The target is the LPS export ABC transporter periplasmic protein LptC from Cytophagales, or possibly one domain of it.

Target sequence: MWGCAREEKKPFQRYEGPQEEIFDVGVKYSEKGKVNVEMTTPVQLRYLNGDKVFPDSVNIVFYDSLGTQITTVRSDSGRYDNAKNIYVVTGNVIVVSILKQEYLYTSELNWNPVTRKVYNDKPNRIVRKRTSDVINGTGLDARQDFSEMSLRKVTGIVTMQ

Starting minibinder sequence: MIELNGDGSIKLYKNENGNEVIEIENDLGDITLIFEIEEGSDIVRVIKIEDGKPEIFEFKKSDFDKQ

Predicted structure:
Amino acid sequence: MWGCAREEKKPFQRYEGPQEEIFDVGVKYSEKGKVNVEMTTPVQLRYLNGDKVFPDSVNIVFYDSLGTQITTVRSDSGRYDNAKNIYVVTGNVIVVSILKQEYLYTSELNWNPVTRKVYNDKPNRIVRKRTSDVINGTGLDARQDFSEMSLRKVTGIVTMQ
Amino acid sequence: MIELNGDGSIKLYKNENGNEVIEIENDLGDITLIFEIEEGSDIVRVIKIEDGKPEIFEFKKSDFDKQ
Repeated sequence: MWGCAREEKKPFQRYEGPQEEIFDVGVKYSEKGKVNVEMTTPVQLRYLNGDKVFPDSVNIVFYDSLGTQITTVRSDSGRYDNAKNIYVVTGNVIVVSILKQEYLYTSELNWNPVTRKVYNDKPNRIVRKRTSDVINGTGLDARQDFSEMSLRKVTGIVTMQ
Repeated sequence: MIELNGDGSIKLYKNENGNEVIEIENDLGDITLIFEIEEGSDIVRVIKIEDGKPEIFEFKKSDFDKQ
């Protein structure tokens, strides 16, 4: 009988790496029995404190009450702050407001699925395709469906249609 | 068109009547201009606010096509 491996005497080391690694992850948020948000990512790392890291791309789809896709978000990576219940998506963030034909470009976007708000304190560039408007601002607050949005330190042109 | 020069904030939404609203705030957070734009109408309502006193103007959308 081979001997069991026994722990060597060693100093206590706190393991700070992930507890789980899950591939091809999909997360759905629902309200009144209907999916209103779907997030997908190739890899999720979950940590002991409940935090999550998405080291590969993140894709988020927001739906209206009729199940129509209204907004999509993509990023290079992301994380979930469990203590705050906030997702943070980072790197080449692109928001597409499908019905408005608007694109938002930024480096980072916070999403609180409980309050259904998106926000940041980063530079944002909005391109409105119907008018070719380009609007820049540092700091964004919006509803996750982008039905209402505020942009701070704003420059550019807004066409009245 | 509305040209924005970095000193304030913009808020974009649709009101109860379905009209697009553009609110301009200065760097103190005071609303100084409100544009109300009705789809299917050639009227733009502009509310200019100075020292808390609103003044209302109506323009045609074509008035904003001038150089």

All structures and binding outcomes here are computed predictions, not measurements.

The first variant combines D7V, I10V and L12Y. The binder's loop residue Asp7 only grazes the target's Val154. In the binder's first strand, Ile10 packs against target Leu151 and Val154, and Leu12 against target Met149. Their backbones hydrogen-bond to Leu151 and Met149, respectively. Prediction for the three together: probably a worse binder than the starting design.

Val7 has no steady contact, and Tyr12 keeps the contacts of the leucine. Val10 retains its hydrogen bond and Val154 but no longer packs on Leu151. Elsewhere, binder Ile22 picks up target Val158, while binder Gly8 loses a backbone hydrogen bond to Val154. Thinner packing and the missing bond may explain the decline, though no single substitution can be blamed. The starting design is kept.

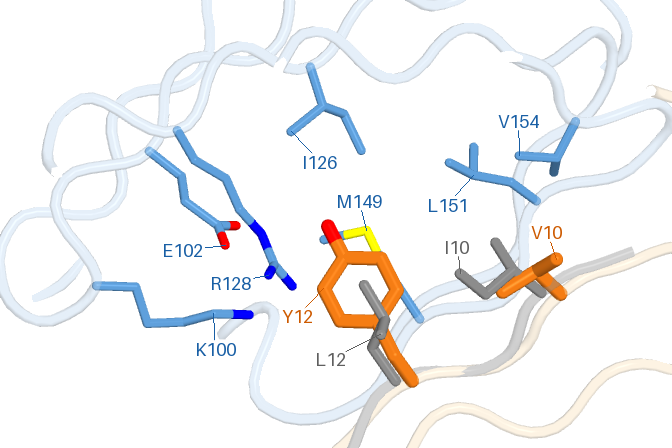
L12Y and I10V near target Met149, Leu151 and Val154, with old side chains in gray, new ones in orange and target residues in blue. Here and below, any dashes link polar atoms that lie close in one sampled model; the description keeps to bonds found in a majority of the models.

The next variant carries S9E, E20T and F64L. In the binder, Ser9 of the first strand lies against target Arg152, Glu20 of the second strand forms a salt bridge with target Arg128, and Phe64 of the helix packs on target Met160. Applied to the best design so far, these substitutions are predicted to strongly disfavor binding.

The variant cannot be placed on the target with confidence, so its contacts are unknown. Threonine cannot form the salt bridge, and leucine offers Met160 less surface than an aromatic ring. Either loss could matter, as could the larger, charged residue at position 9. None is carried forward.

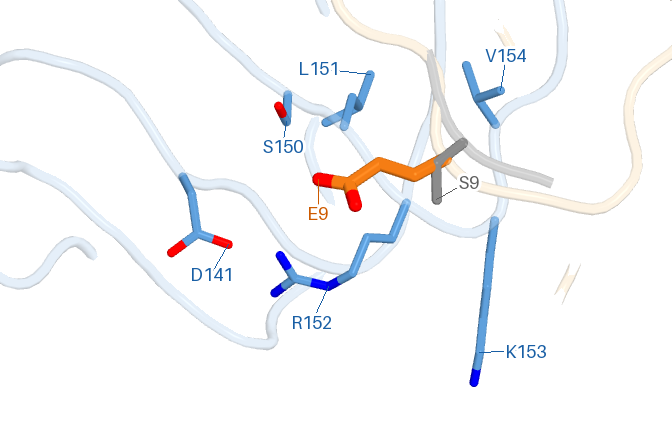
S9E, with the variant laid onto the earlier design's pose, near target Ser150, Arg152 and Lys153.

N26S changes an asparagine in the binder's second strand that has no steady contact with the target. When N26S is introduced, the modelled complex is tighter.

Ser26 makes no steady contact either. The only gain is elsewhere, where binder Lys11 now packs against target Ser150. The smaller side chain may let the binder's sheet settle differently, but the contacts offer no direct explanation. N26S is carried forward.

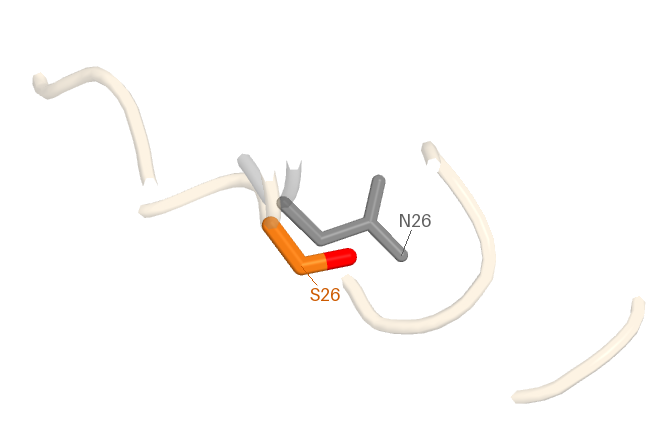
N26S, with no target residue close enough to be drawn.

I10L alters the first-strand isoleucine, which in this design packs on target Leu151, Val154 and Val158 and hydrogen-bonds to the Leu151 backbone. Relative to the best design so far, I10L makes the predicted interaction neither stronger nor weaker.

Leu10 keeps the hydrogen bond and the two valines, and trades packing on Leu151 for target Ile135. The two isomers have the same volume, so one hydrophobic contact probably compensates for the other. Ile10 stays.

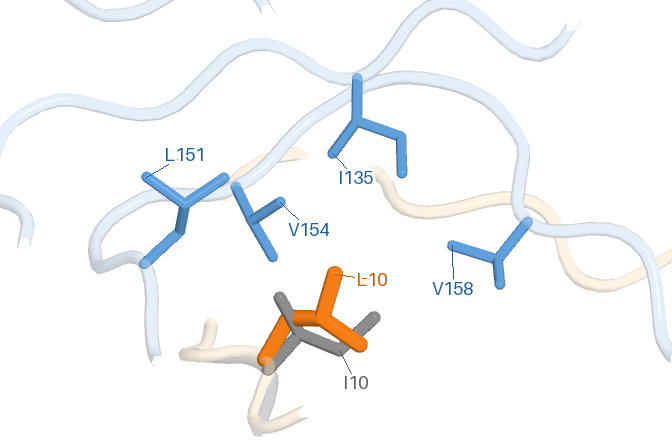
I10L among target Ile135, Leu151, Val154 and Val158.

G8Q adds a side chain at the start of the binder's first strand, where Gly8 makes backbone hydrogen bonds with target Lys153 and Val154. The computed verdict on G8Q: probably a neutral change.

Gln8 makes the same bonds and adds no contact. The position appears to work through its main chain, without needing the flexibility of glycine. The substitution is not adopted here.

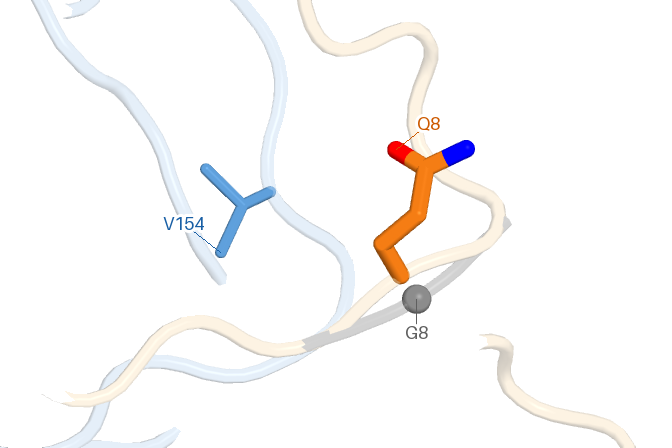
G8Q beside target Val154.

M1S shortens the binder's N-terminal residue, a loop methionine that packs on target Ile157. Applied to the best design so far, M1S favors binding in the prediction.

Ser1 only brushes target Ile157, Val158 and Thr159, so the improvement comes despite a lost hydrophobic contact. A small polar residue may suit a mobile chain end better than a long, oily one, although the contacts do not establish this. M1S is kept alongside N26S.

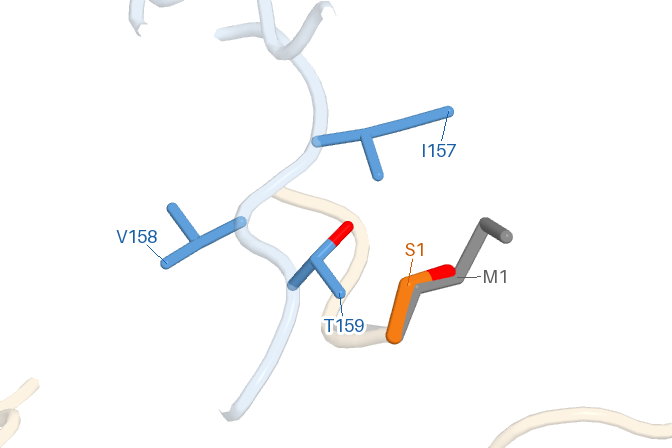
M1S near target Ile157, Val158 and Thr159.

I10L returns, now in the design containing Ser1. Here binder Ile10 packs on target Leu151 and Val154, with its usual backbone bond to Leu151. When I10L is introduced, the complex is predicted to be about as tight as before.

Leu10 again keeps the bond and touches target Ile135, Val154 and Val158, and binder Ile22 also meets Val158. The agreement between the two backgrounds suggests that this hydrophobic patch accepts either shape. Ile10 is retained.

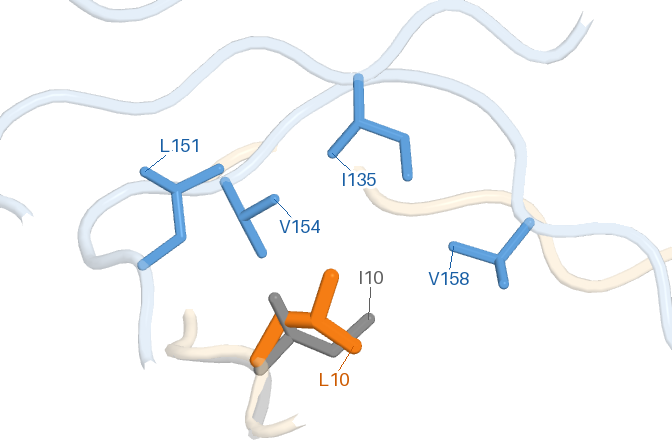
I10L in the Ser1 design, with target Ile135, Leu151, Val154 and Val158.

L12I lies further along the same strand. In the current design, binder Leu12 holds target Met149 only through a backbone hydrogen bond. Relative to the best design so far, L12I leaves the expected strength of the interaction essentially unchanged.

Ile12 preserves that bond, as is reasonable for a beta-branched residue well suited to strands. A salt bridge also appears between binder Glu39 and target Arg130, without a net benefit. Leu12 stays.

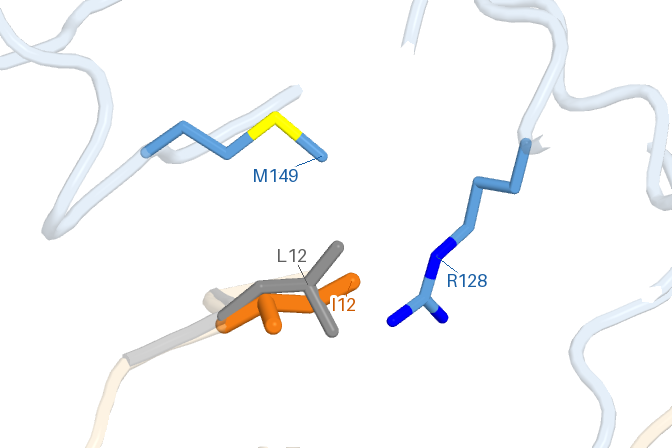
L12I near target Arg128 and Met149.

K53R exchanges one basic residue for another in the binder's fifth strand, where Lys53 has no lasting contact with the target. Prediction for K53R: probably a neutral change.

Arg53 also stays clear of the target, and conserving a charge away from the interface would be expected to do little. The contact between binder Ile22 and target Val158 reappears, but it accompanies several unrelated substitutions and may reflect small shifts in pose. Lys53 is kept.

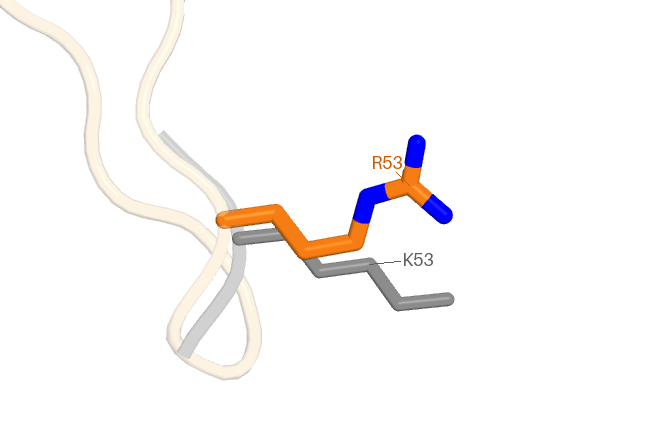
K53R, with no target residue near enough to show.

K11Y replaces a first-strand lysine of the binder that packs against target Glu148 and Ser150 and forms a salt bridge with Glu148. Applied to the best design so far, K11Y is computed to be binding-neutral.

Tyr11 keeps Ser150 but loses Glu148, while binder Leu12 regains its packing on target Met149. Either the salt bridge contributes little, as is common for surface ion pairs, or the altered packing offsets its loss. Lys11 remains.

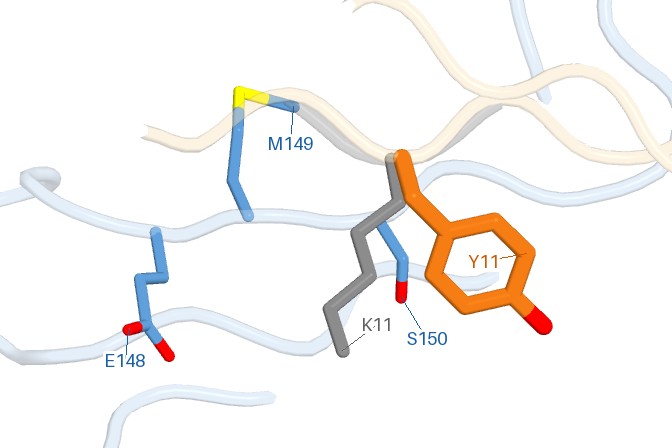
K11Y beside target Glu148, Met149 and Ser150.

V44G removes a side chain from the binder's fourth strand, where Val44 packs on target Met160. When V44G is introduced, the modelled complex is no tighter or looser to speak of.

Gly44 has no steady contact, but binder Phe35, Phe59 and Lys61 now pack on Met160. The flexible methionine seems to find other partners, which would make up for the valine. Glycine generally destabilizes strands, so this result says little about the binder's own stability. Val44 stays.

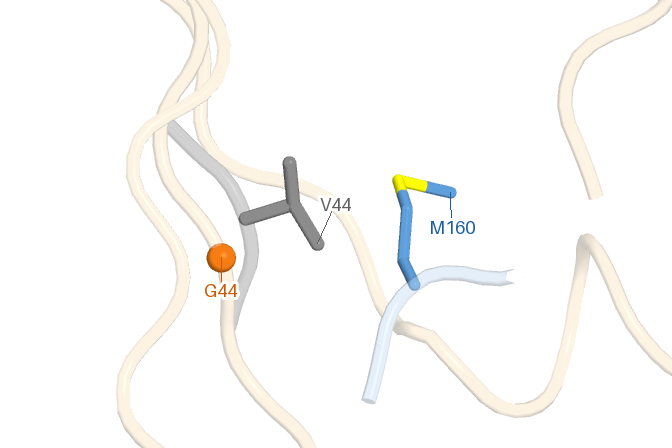
V44G next to target Met160.

E39R reverses the charge of a binder loop residue, Glu39, that has no steady target contact in this design. Relative to the best design so far, E39R makes the predicted interaction neither stronger nor weaker.

Arg39 sits close to target Arg130, bringing two positive charges together, and binder Ile22 again touches target Val158. Long side chains on a loop may have enough water around them to soften the repulsion. Glu39 is retained.

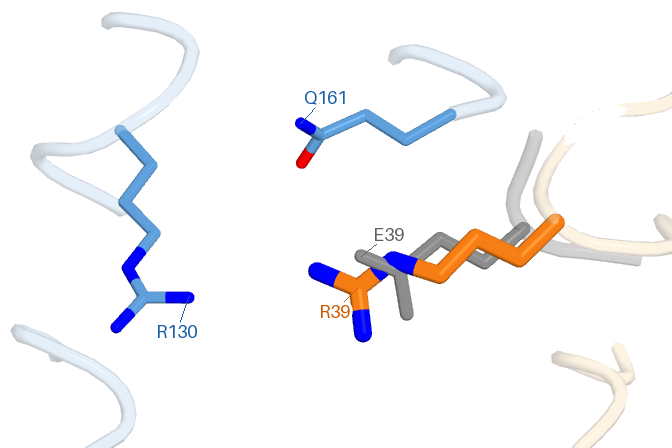
E39R near target Arg130 and Gln161.

Another variant combines L4A, K14A and F64I. Binder Leu4, in the N-terminal loop, packs on target Val154 and Thr155 and makes a backbone hydrogen bond with Gly156. Binder Lys14, in the first strand, grazes target Ser147, and the helix residue Phe64 packs on target Met160. Prediction for this combination: probably a much worse binder.

No reliable bound arrangement emerges. Shrinking Leu4 and Phe64 plausibly weakens two hydrophobic contacts at once. Phe64 was also replaced in the earlier variant that lost its pose, which is suggestive, but neither case isolates it. All three substitutions are dropped.

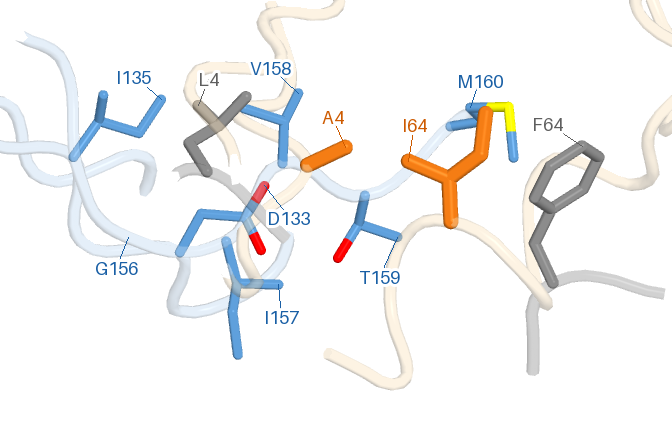
L4A and F64I, with the variant laid onto the earlier design's pose, near target Ile135, Gly156, Val158 and Met160.

N5Y puts an aromatic ring in the binder's N-terminal loop, where Asn5 makes only slight contact with target Val154 and Thr155. Applied to the best design so far, N5Y is predicted to be binding-neutral.

Tyr5 touches the same residues just as lightly. The side chain probably points mostly toward solvent, where extra bulk gains nothing. Asn5 stays.

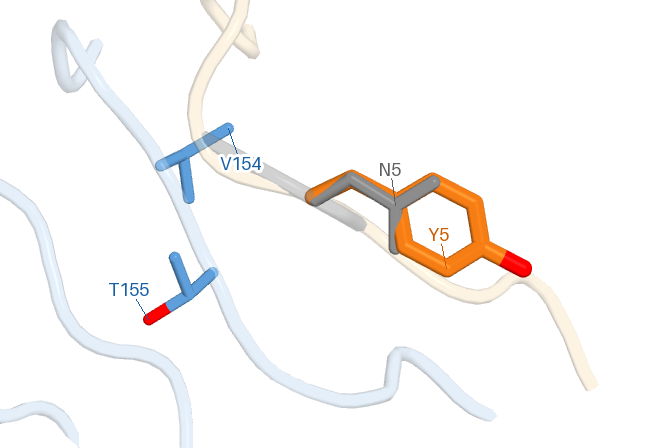
N5Y near target Val154 and Thr155.

L4H changes only the neighboring binder residue, the leucine that rests on target Val154 and Thr155 and bonds to the Gly156 backbone. When L4H is introduced, the predicted complex is far weaker.

The variant has no dependable pose, and this time a single substitution is responsible. A polar, flat imidazole is probably a poor replacement for leucine against this largely nonpolar surface. With the earlier alanine variant, this suggests that the site needs both bulk and hydrophobicity. Leu4 is kept.

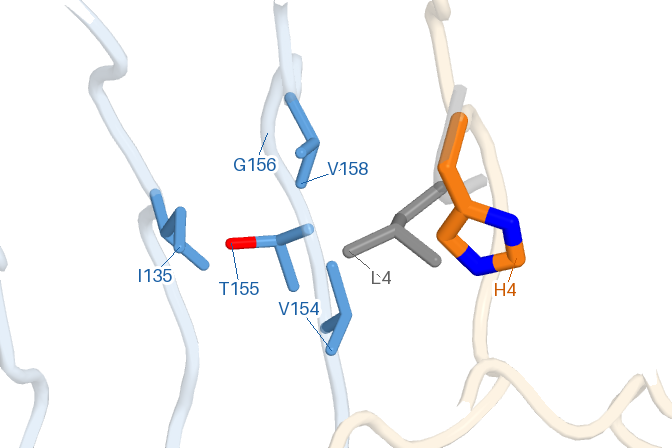
L4H, with the variant laid onto the earlier design's pose, near target Ile135, Val154, Thr155, Gly156 and Val158.

E3K, G8Q and D42P are made together. Binder Glu3, in the N-terminal loop, grazes target Gly156, and Gly8 makes its backbone bonds with target Lys153 and Val154. Binder Asp42, in a later loop, has no steady contact. Relative to the best design so far, these substitutions make the predicted interaction stronger.

Lys3 lightly touches Gly156 and Ile157, Gln8 keeps both bonds, and Pro42 stays off the target. Binder Gly40 gains a backbone hydrogen bond with target Gln161. Proline may stiffen that loop in a helpful shape, but the credit cannot be assigned. G8Q was neutral alone in an earlier design, which points tentatively to the other two or to the combination. All three are carried forward.

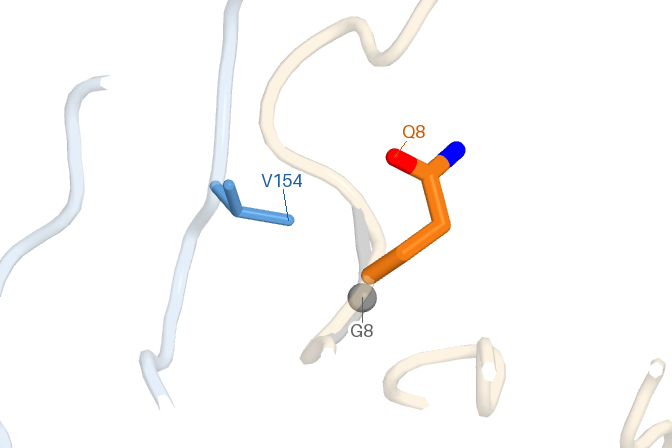
G8Q, one of this variant's three substitutions, beside target Val154.

This is the best design overall. It carries M1S, E3K, G8Q, N26S and D42P, has a confidently modelled interface, and is predicted to bind far better than the starting design.

Final sequence: SIKLNGDQSIKLYKNENGNEVIEIESDLGDITLIFEIEEGSPIVRVIKIEDGKPEIFEFKKSDFDKQ

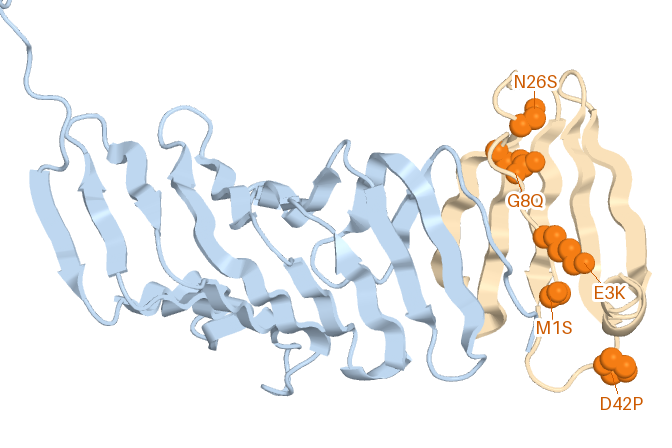
The whole final complex, with the target in pale blue, the binder in pale orange and the side chains that differ from the start as orange spheres.

The predictions favor a binder that pairs its backbone with the target's C-terminal stretch. Binder positions 8, 10 and 12 hydrogen-bond along target Met149 to Val154, and positions 2, 4 and 6 continue the pairing along Val154 to Val158. The clearest side-chain preference is for leucine at position 4, against Val154 and Thr155. Positions 10 and 12 accept leucine or isoleucine. Target Met160 is held by binder Ile2, Ile37, Val44 and Phe64, a hydrophobic group in which Val44 appears dispensable.

Around this core, binder Lys11, Glu20 and Glu39 pair with target Glu148, Arg128 and Arg130, although positions 11 and 39 tolerate losing that charge match. Positions 5, 8 and 53 also tolerate the substitutions tried. The predicted gains come from the periphery: serine at positions 1 and 26, and Lys3, Gln8 and Pro42 as a set. The predictions argue most directly against a polar ring at position 4. With less certainty, since these changes came only in combinations, they also caution against shrinking Leu4 or Ile10, putting tyrosine at position 12, or giving up Ser9, Glu20 or the aromatic ring of Phe64.